# Antibody replacements against the molybdopterin synthase sulfur carrier subunit

The target, a bacterial molybdopterin synthase sulfur carrier subunit: MTTATATIRVRLFARYAELVGRAEAAVSVSLPATVDDVVRRLRDEFPGARELPERPLAAVNLRQVKLDTRVKDGDEVALLPPIAGG

The starting antibody Fv: VH: EVQLVESGAEVKKPGASVKVSCKASGYTSLFDIIHWVRQAPGQRLEWMGWIEPDFGDTKYSQKFQDRVTITRDTSASTAYMELSSLRSEDTAIYYCAREEMILYEVSGEPRLRIKSYWGQGTLVTVSS VL: QSALTQPASVSGSPGQSITISCTGTSSDFGSYSSVSWFQQHPGKAPKLMLYDVSKRQSGVSSRFSGSKSGNTASLTISGLQAEDEADYYCSSSTDNYDYVFGGGTKLTVL

This is the structural model for those sequences.
Amino acid sequence: MTTATATIRVRLFARYAELVGRAEAAVSVSLPATVDDVVRRLRDEFPGARELPERPLAAVNLRQVKLDTRVKDGDEVALLPPIAGG
Amino acid sequence: EVQLVESGAEVKKPGASVKVSCKASGYTSLFDIIHWVRQAPGQRLEWMGWIEPDFGDTKYSQKFQDRVTITRDTSASTAYMELSSLRSEDTAIYYCAREEMILYEVSGEPRLRIKSYWGQGTLVTVSS
Amino acid sequence: QSALTQPASVSGSPGQSITISCTGTSSDFGSYSSVSWFQQHPGKAPKLMLYDVSKRQSGVSSRFSGSKSGNTASLTISGLQAEDEADYYCSSSTDNYDYVFGGGTKLTVL
Repeated sequence: MTTATATIRVRLFARYAELVGRAEAAVSVSLPATVDDVVRRLRDEFPGARELPERPLAAVNLRQVKLDTRVKDGDEVALLPPIAGG
Repeated sequence: EVQLVESGAEVKKPGASVKVSCKASGYTSLFDIIHWVRQAPGQRLEWMGWIEPDFGDTKYSQKFQDRVTITRDTSASTAYMELSSLRSEDTAIYYCAREEMILYEVSGEPRLRIKSYWGQGTLVTVSS
Repeated sequence: QSALTQPASVSGSPGQSITISCTGTSSDFGSYSSVSWFQQHPGKAPKLMLYDVSKRQSGVSSRFSGSKSGNTASLTISGLQAEDEADYYCSSSTDNYDYVFGGGTKLTVL
């Protein structure tokens, strides 16, 4: 059953935060939605987010997940960039 | 603790290919990135690329993108780097390195730190 | 891929502080300002000491600190000890998410 729209908090670190211009953003998605849908909405709403990798590493509420994981209203999605290079 | 064990030393002729393996043991997180870095004798470290093992996504150095292929076998907890069309200047030690990302909270604010693990290195010698 | 510029060598006496510089162009650092530092003893794999300019990897002594100003990052080692004698490499990402290493600095403890 669709509950229409969810608001998802997106947490960004390091390079991803610089690209988007902030460490936290909020995006709206139509339910049912996945983490991949959240990332797509982030790219639509923030021009800098279009430089993100196609499949960034992600967590929902601090737990590592795959991009096809479903989200619900009020969830927090973190996107995790590689940092050290080795 | 995670350990990375690379395959043994290799001797190759120019024009051949080499495939180095990197096996992880211990606890493995899906937040890991596996990098490949080489070092020719007496030279600097040189980044070759990375793989995210869960999805298999890769990024390659522009210098190597035409000759390097990085793959993984998730069931074996192993990453591979294959370098083709070998030349004598490809003689180097080839390292795999794991960048483990650790997400945690301090007073309700998410924080990210990393841990780095390196394999012992694989010597590849290219000679005629 | 451009190398970051480091001095070829630096020396110091036990107990002193030393600083190793790492200088790049804007494209070498891109808009991404994160810098990492690696220590490598002879015959050993590199070890990450610092990442994201100044954050220490777990288990790295607080004698190691990092900073960045403009296009120059610095690694400072205080209370220099014999075991600090090693090669040190900086690294950074480029605009294309490639990584580049500096040419390396040999630290000698006299």

The site includes the target's tail from Leu80 to Gly86, a hydrophobic surface around Phe13, Leu57 and Leu62, and a helix bearing Arg15. Antibody residues carry H: for the heavy chain or L: for the light chain, while target residues have no prefix. Numbering is sequential along each chain.

Every structure and binding outcome here comes from computation, with nothing measured. Each variant is compared with the parent sequence, the best design up to that point.

## 1. H:E109R

Q: Does H:E109R, in CDR-H3, help or hurt predicted binding?

A: It hurts badly, and the parent sequence stays. H:Glu109 forms a salt bridge with Arg11, whereas the variant cannot be placed reliably on the target. Turning that attraction into repulsion between arginines is a likely cause.

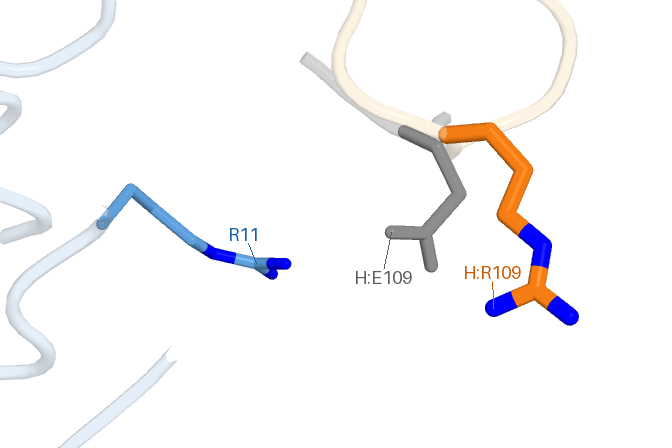
H:E109R overlaid on the parent pose near Arg11, with the old side chain gray, the new one orange and target residues blue. Throughout, dashed lines are the polar contacts of just the one model drawn; the text goes by what most predictions agree on, which may be fewer bonds.

## 2. H:H35T

Q: With H:H35T in CDR-H1, would the modelled complex be more or less stable?

A: Far less stable, so histidine stays. H:His35 lies against Gly85 and Gly86, and the variant has no dependable binding geometry. Threonine, short and branched near its backbone, may be unable to reach these glycines.

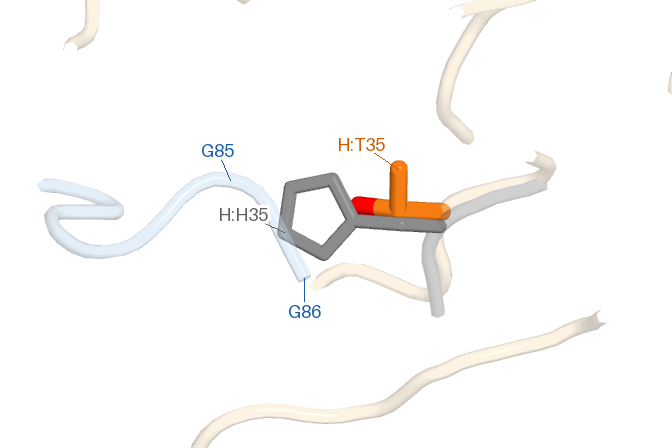
H:H35T overlaid on the parent pose beside Gly85 and Gly86.

## 3. L:Y97W

Q: Does L:Y97W, in CDR-L3, sacrifice binding strength?

A: No, predicted strength improves, and the replacement joins the parent sequence. Like tyrosine, L:Trp97 rests against Arg15 and hydrogen-bonds to the Glu51 backbone, but it also reaches Tyr16, Leu19 and Pro53. Nearby, L:Ser93 gains a hydrogen bond to Arg15. The larger ring probably helps by covering more of the helix.

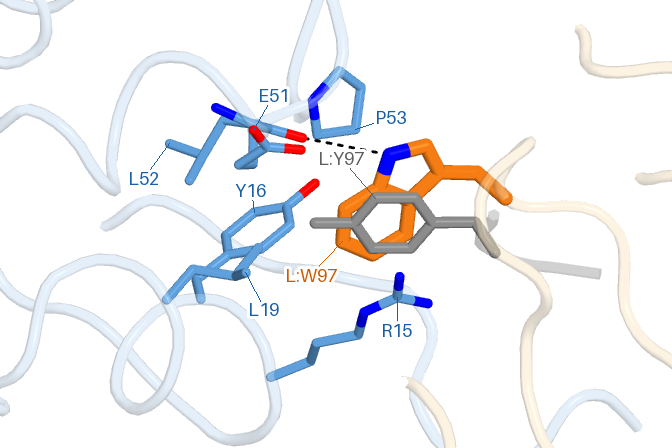
L:Y97W with Arg15, Tyr16, Leu19, Glu51 and Pro53.

## 4. L:Y99Q

Q: How does L:Y99Q, in CDR-L3, affect recognition of the target?

A: Predicted recognition looks essentially the same, and tyrosine is kept. L:Tyr99 hydrogen-bonds to the Pro82 backbone and contacts Pro82, Ala84 and Gly85, while glutamine only grazes Gly85. Other hydrogen bonds also disappear, but new contacts may compensate, including a bond from L:Ser36 to the Ile83 backbone.

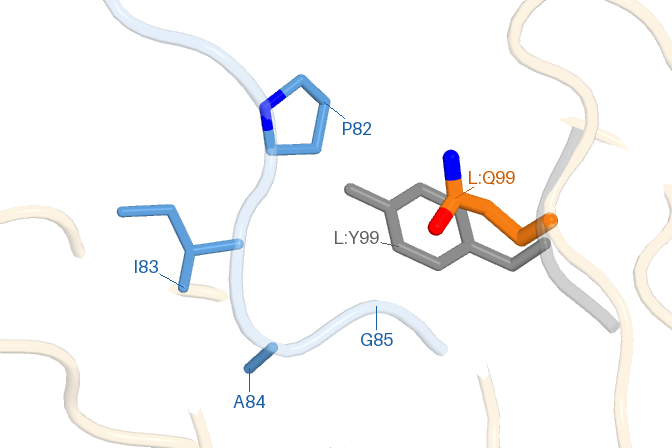
L:Y99Q beside the target's tail from Pro82 to Gly85.

## 5. L:S36Y

Q: Is L:S36Y, in CDR-L1, expected to help or hurt?

A: It hurts predicted binding severely and is dropped. L:Ser36 sits against Ala84 and hydrogen-bonds to its backbone. With tyrosine, no convincing complex emerges, perhaps because the ring occupies space the tail needs.

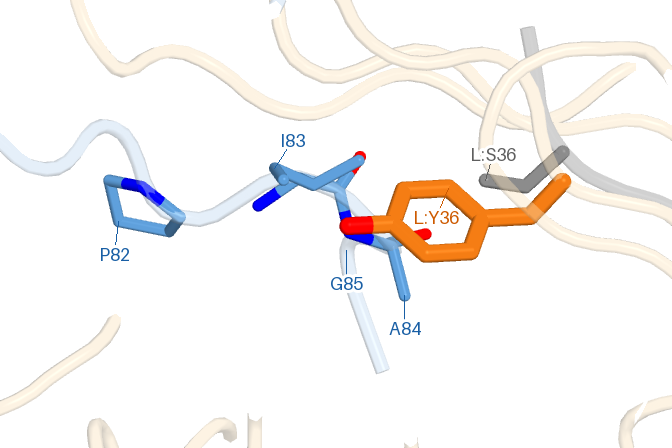
L:S36Y overlaid on the parent pose, with Pro82 through Gly85.

## 6. H:E99D

Q: If H:E99D went into CDR-H3, would the complex be more or less stable?

A: Less stable in the prediction, so glutamate stays. H:Glu99 lies along Pro82, Ile83 and Ala84 and hydrogen-bonds to the backbone of Ile83, Ala84 and Gly85. Aspartate bonds to Gly85 and Gly86 instead, losing touch with Pro82 and Ile83. Since the charge is unchanged, shorter reach is the likely problem.

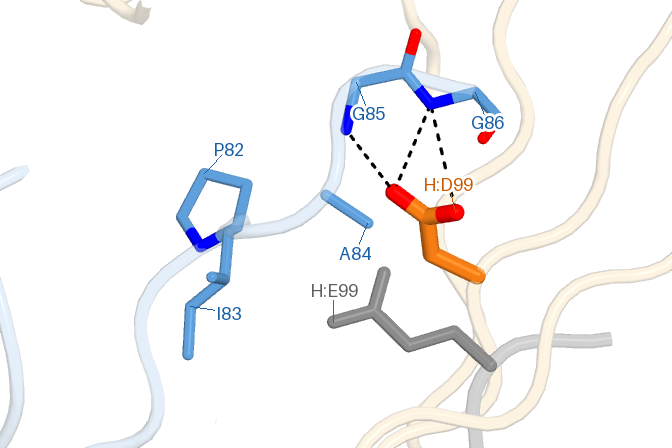
H:E99D alongside Pro82 through Gly86.

## 7. H:L112S

Q: Does H:L112S, in CDR-H3, sacrifice binding strength?

A: Yes, much of the predicted strength is sacrificed, and leucine stays. H:Leu112 nestles against Phe13 and Ile83, while the serine variant's placement is uncertain. A small polar side chain probably leaves these hydrophobic residues poorly covered.

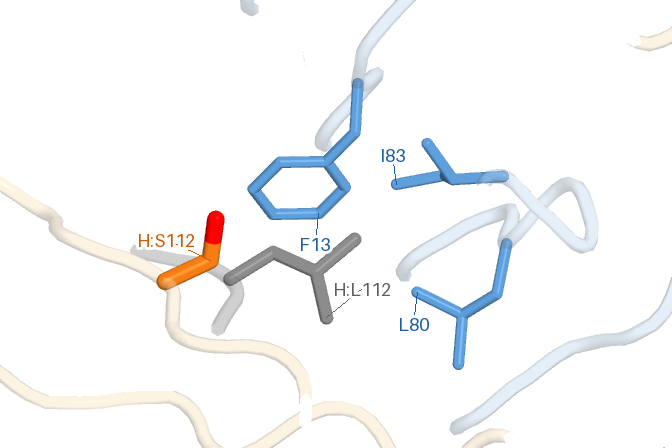
H:L112S overlaid on the parent pose among Phe13, Leu80 and Ile83.

## 8. H:F31Y

Q: What does H:F31Y, in CDR-H1, do to recognition of the target?

A: Predicted recognition suffers greatly, and the parent sequence stands. H:Phe31 fits against Ala59, Gln64 and Leu80, but the variant yields no trustworthy arrangement. Tyrosine adds only a hydroxyl, which may lack either room or a hydrogen-bond partner here.

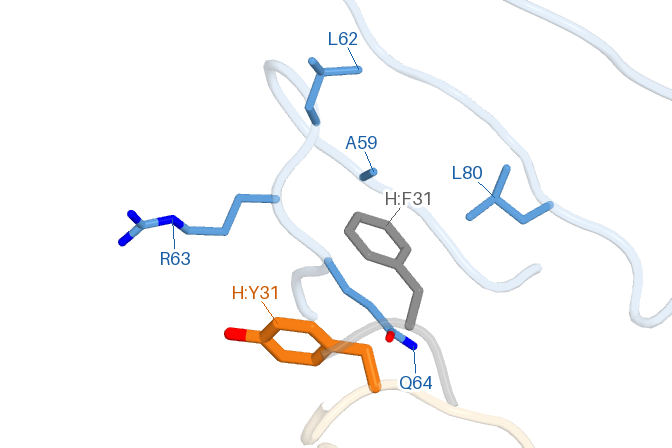
H:F31Y overlaid on the parent pose near Ala59, Gln64 and Leu80.

## 9. H:F55E

Q: Does H:F55E, in CDR-H2, help or hurt predicted binding?

A: Neither, so phenylalanine remains. H:Phe55 leans on Lys66, whereas glutamate forms a salt bridge with Arg55 and hydrogen-bonds to it through its own backbone. Lys66 pairs with H:Asp54 instead. This positively charged edge seems to accept charge pairing in place of packing.

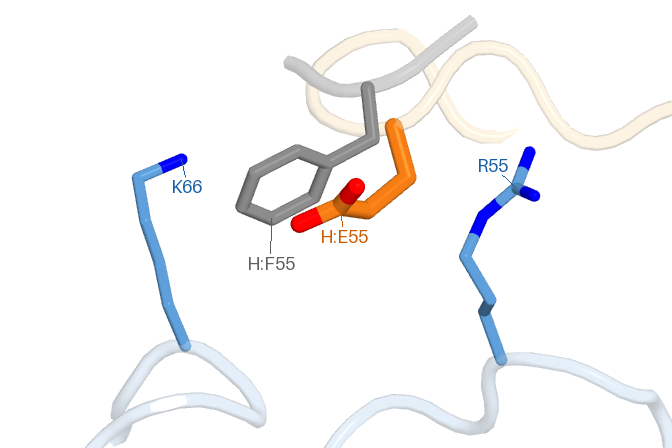
H:F55E with Arg55 and Lys66, the parent overlaid on the variant's pose.

## 10. H:L112V

Q: Would H:L112V, in CDR-H3, make the modelled complex more or less stable?

A: Less stable, and it is set aside. Valine keeps leucine's contacts with Phe13 and Ile83 and even touches Leu80, so the local contacts do not explain the decline. Losses elsewhere, including L:Tyr51 against Ile83 and the bond from L:Ser93 to Arg15, suggest that the shorter side chain may shift the fit.

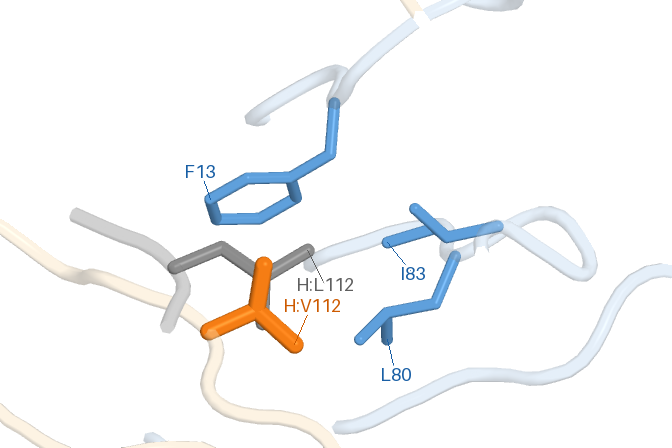
H:L112V among Phe13, Leu80 and Ile83.

## 11. H:H35N

Q: Does H:H35N, in CDR-H1, sacrifice binding strength?

A: No, predicted strength is preserved, though the replacement is not adopted. Asparagine contacts Gly85 and Gly86 as histidine does. Unlike threonine, it resembles histidine in branching farther from the backbone, which may explain why it is tolerated.

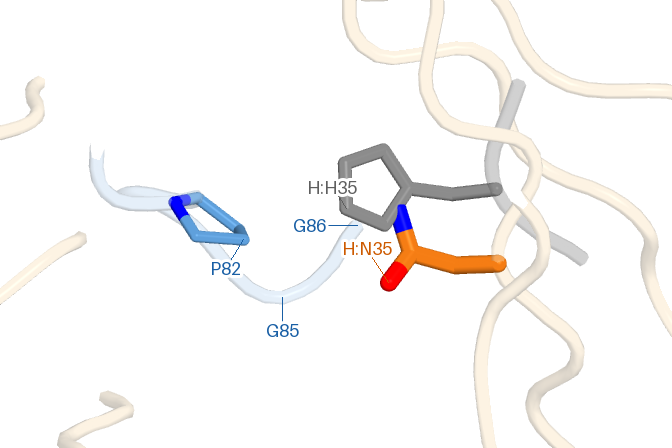
H:H35N with Pro82, Gly85 and Gly86.

## 12. H:P110M

Q: What is the effect of H:P110M, in CDR-H3, on recognition?

A: Predicted recognition improves, and this variant becomes the parent sequence. Proline contacts only Arg11, while methionine also reaches Leu62, Glu76 and Ala78. Its long, flexible side chain probably fills surface that proline leaves open. Elsewhere, H:Glu52 gains a hydrogen bond to Gln64 and L:Ser36 loses its bond to Ala84.

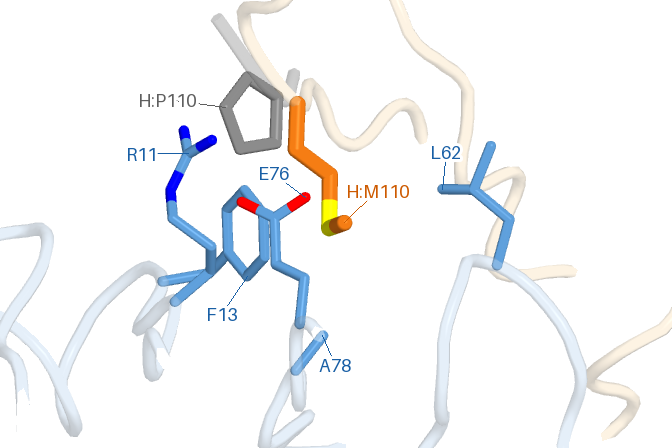
H:P110M with Arg11, Phe13, Leu62, Glu76 and Ala78.

## 13. H:E105Y

Q: Does H:E105Y, in CDR-H3, help or hurt predicted binding?

A: It helps and is carried forward. H:Glu105 puts a negative charge close to Glu76, whereas tyrosine hydrogen-bonds to Glu76 and rests against Leu62. Exchanging repulsion for favorable contacts plausibly explains the gain, even though H:Glu109 now sits near the similarly charged Glu24.

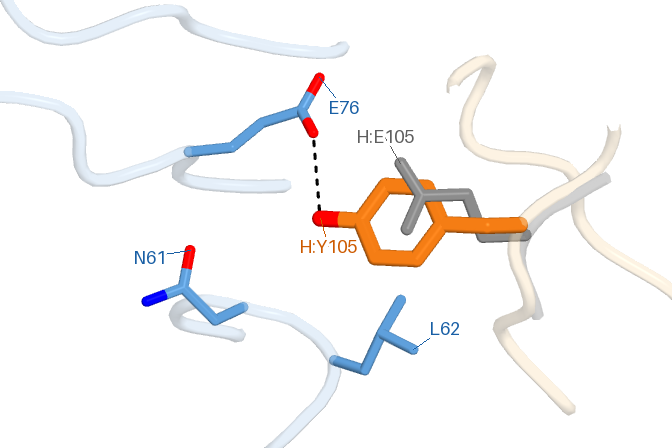
H:E105Y beside Asn61, Leu62 and Glu76.

## 14. L:Y32S

Q: If L:Y32S went into CDR-L1, would the complex be more or less stable?

A: About equally stable as modelled, so tyrosine stays. L:Tyr32 touches Leu19 and hydrogen-bonds through its backbone to Arg15. Serine instead bonds to Glu18 through both backbone and side chain, apparently an even trade along the helix.

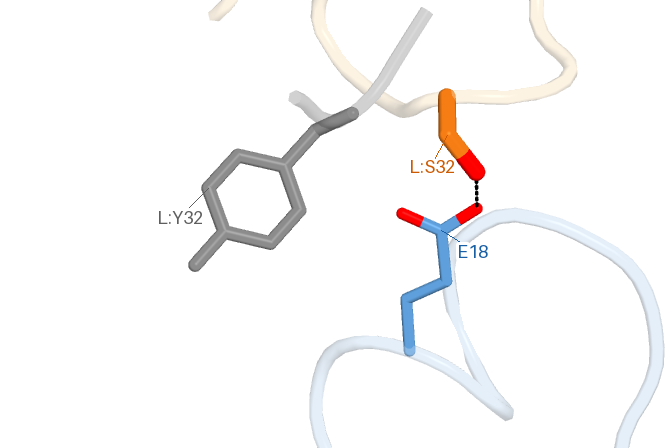
L:Y32S near Glu18, the parent overlaid on the variant's pose.

## 15. H:Y104F

Q: Does H:Y104F, in CDR-H3, cost any binding strength?

A: No, predicted strength holds about level, and the parent sequence is unchanged. Either ring merely brushes Leu62, so the hydroxyl probably contributes little to the interface.

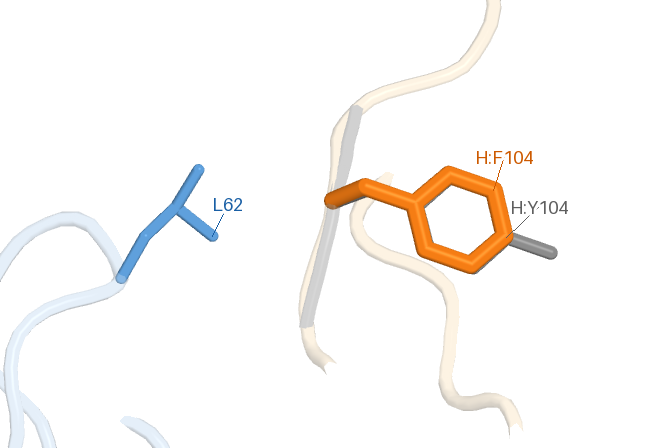
H:Y104F next to Leu62.

## 16. H:E99L

Q: How does recognition respond to H:E99L, in CDR-H3?

A: Predicted recognition suffers heavily, and glutamate is retained. Leucine still touches Ile83 but loses the packing against Pro82 and Ala84 and all of glutamate's hydrogen bonds to the tail backbone. Together with the aspartate variant, this suggests a need for both hydrogen-bond acceptors and sufficient length.

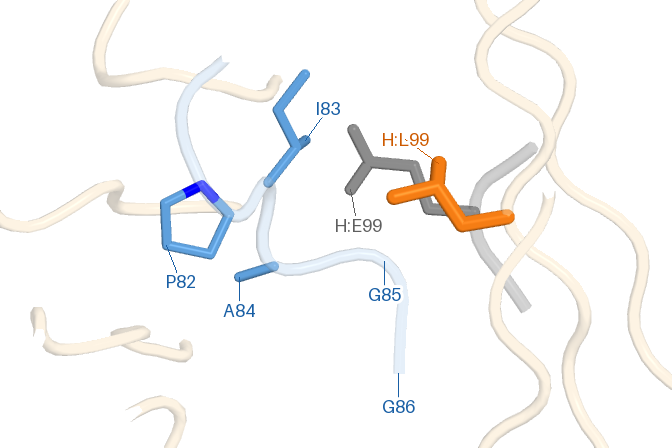
H:E99L alongside Pro82 through Gly86.

## 17. H:L112F

Q: Does H:L112F, in CDR-H3, help or hurt predicted binding?

A: It hurts greatly and is not kept. In the current parent sequence, H:Leu112 contacts Phe13, Leu80 and Ile83, but phenylalanine meets only Phe13. H:Trp50 and H:Glu99 also lose contact with Pro82, so the rigid ring may displace the tail. With serine and valine also faring worse, leucine's shape appears to matter alongside its hydrophobicity.

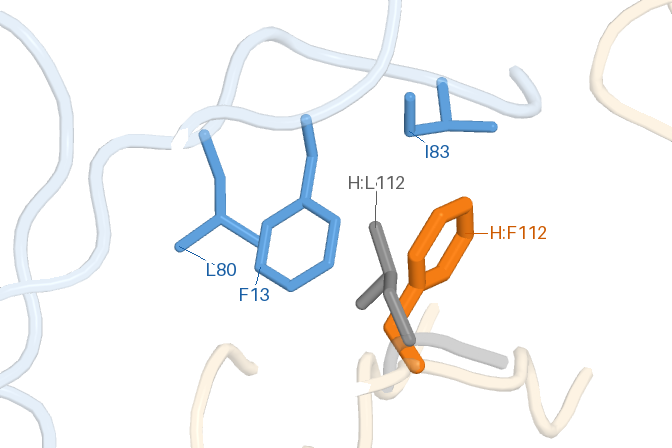
H:L112F among Phe13, Leu80 and Ile83.

## The resulting design

The best design combines L:Y97W, H:P110M and H:E105Y. It is predicted to bind far better than the starting antibody, and its interface is modelled with confidence.

Its sequence: VH: EVQLVESGAEVKKPGASVKVSCKASGYTSLFDIIHWVRQAPGQRLEWMGWIEPDFGDTKYSQKFQDRVTITRDTSASTAYMELSSLRSEDTAIYYCAREEMILYYVSGEMRLRIKSYWGQGTLVTVSS VL: QSALTQPASVSGSPGQSITISCTGTSSDFGSYSSVSWFQQHPGKAPKLMLYDVSKRQSGVSSRFSGSKSGNTASLTISGLQAEDEADYYCSSSTDNWDYVFGGGTKLTVL

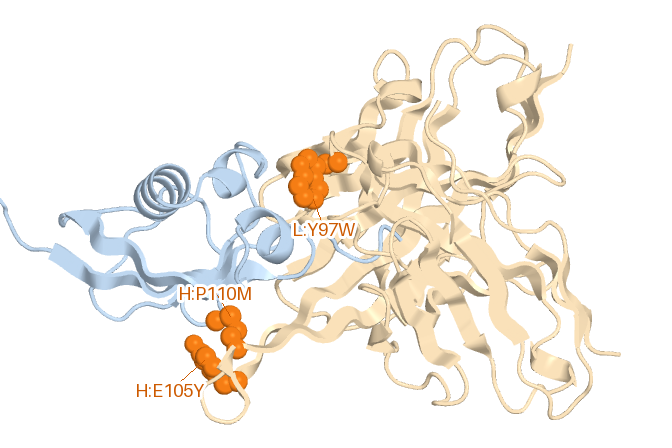
The whole final complex, with the target pale blue, the antibody pale orange and side chains that differ from the start as orange spheres.

## What this target wants from a binder

The predictions favor a close fit around the target's tail, between the heavy and light chains. H:Glu99 supplies the reach and polarity to bond with the tail's backbone. Histidine or asparagine suits H:35 beside the terminal glycines, and the small L:Ser36 leaves room for Ala84.

On the hydrophobic surface, they favor H:Leu112 between Phe13 and Ile83, and H:Phe31 against Ala59 and Leu80. The gains come from extending coverage around this core: a broad aromatic ring at L:97 over the helix, a long hydrophobic side chain at H:110 reaching Leu62 and Ala78, and a neutral hydrogen-bond donor at H:105 facing Glu76. H:55, H:104, L:32 and L:99 each tolerate the one replacement tried, without a clear gain.

The predictions argue against bulk at L:36, a ring hydroxyl at H:31, threonine at H:35, a shorter or nonpolar side chain at H:99, and smaller or aromatic substitutes at H:112. They also disfavor arginine at H:109 near Arg11 and glutamate at H:105 near Glu76, where like charges probably repel.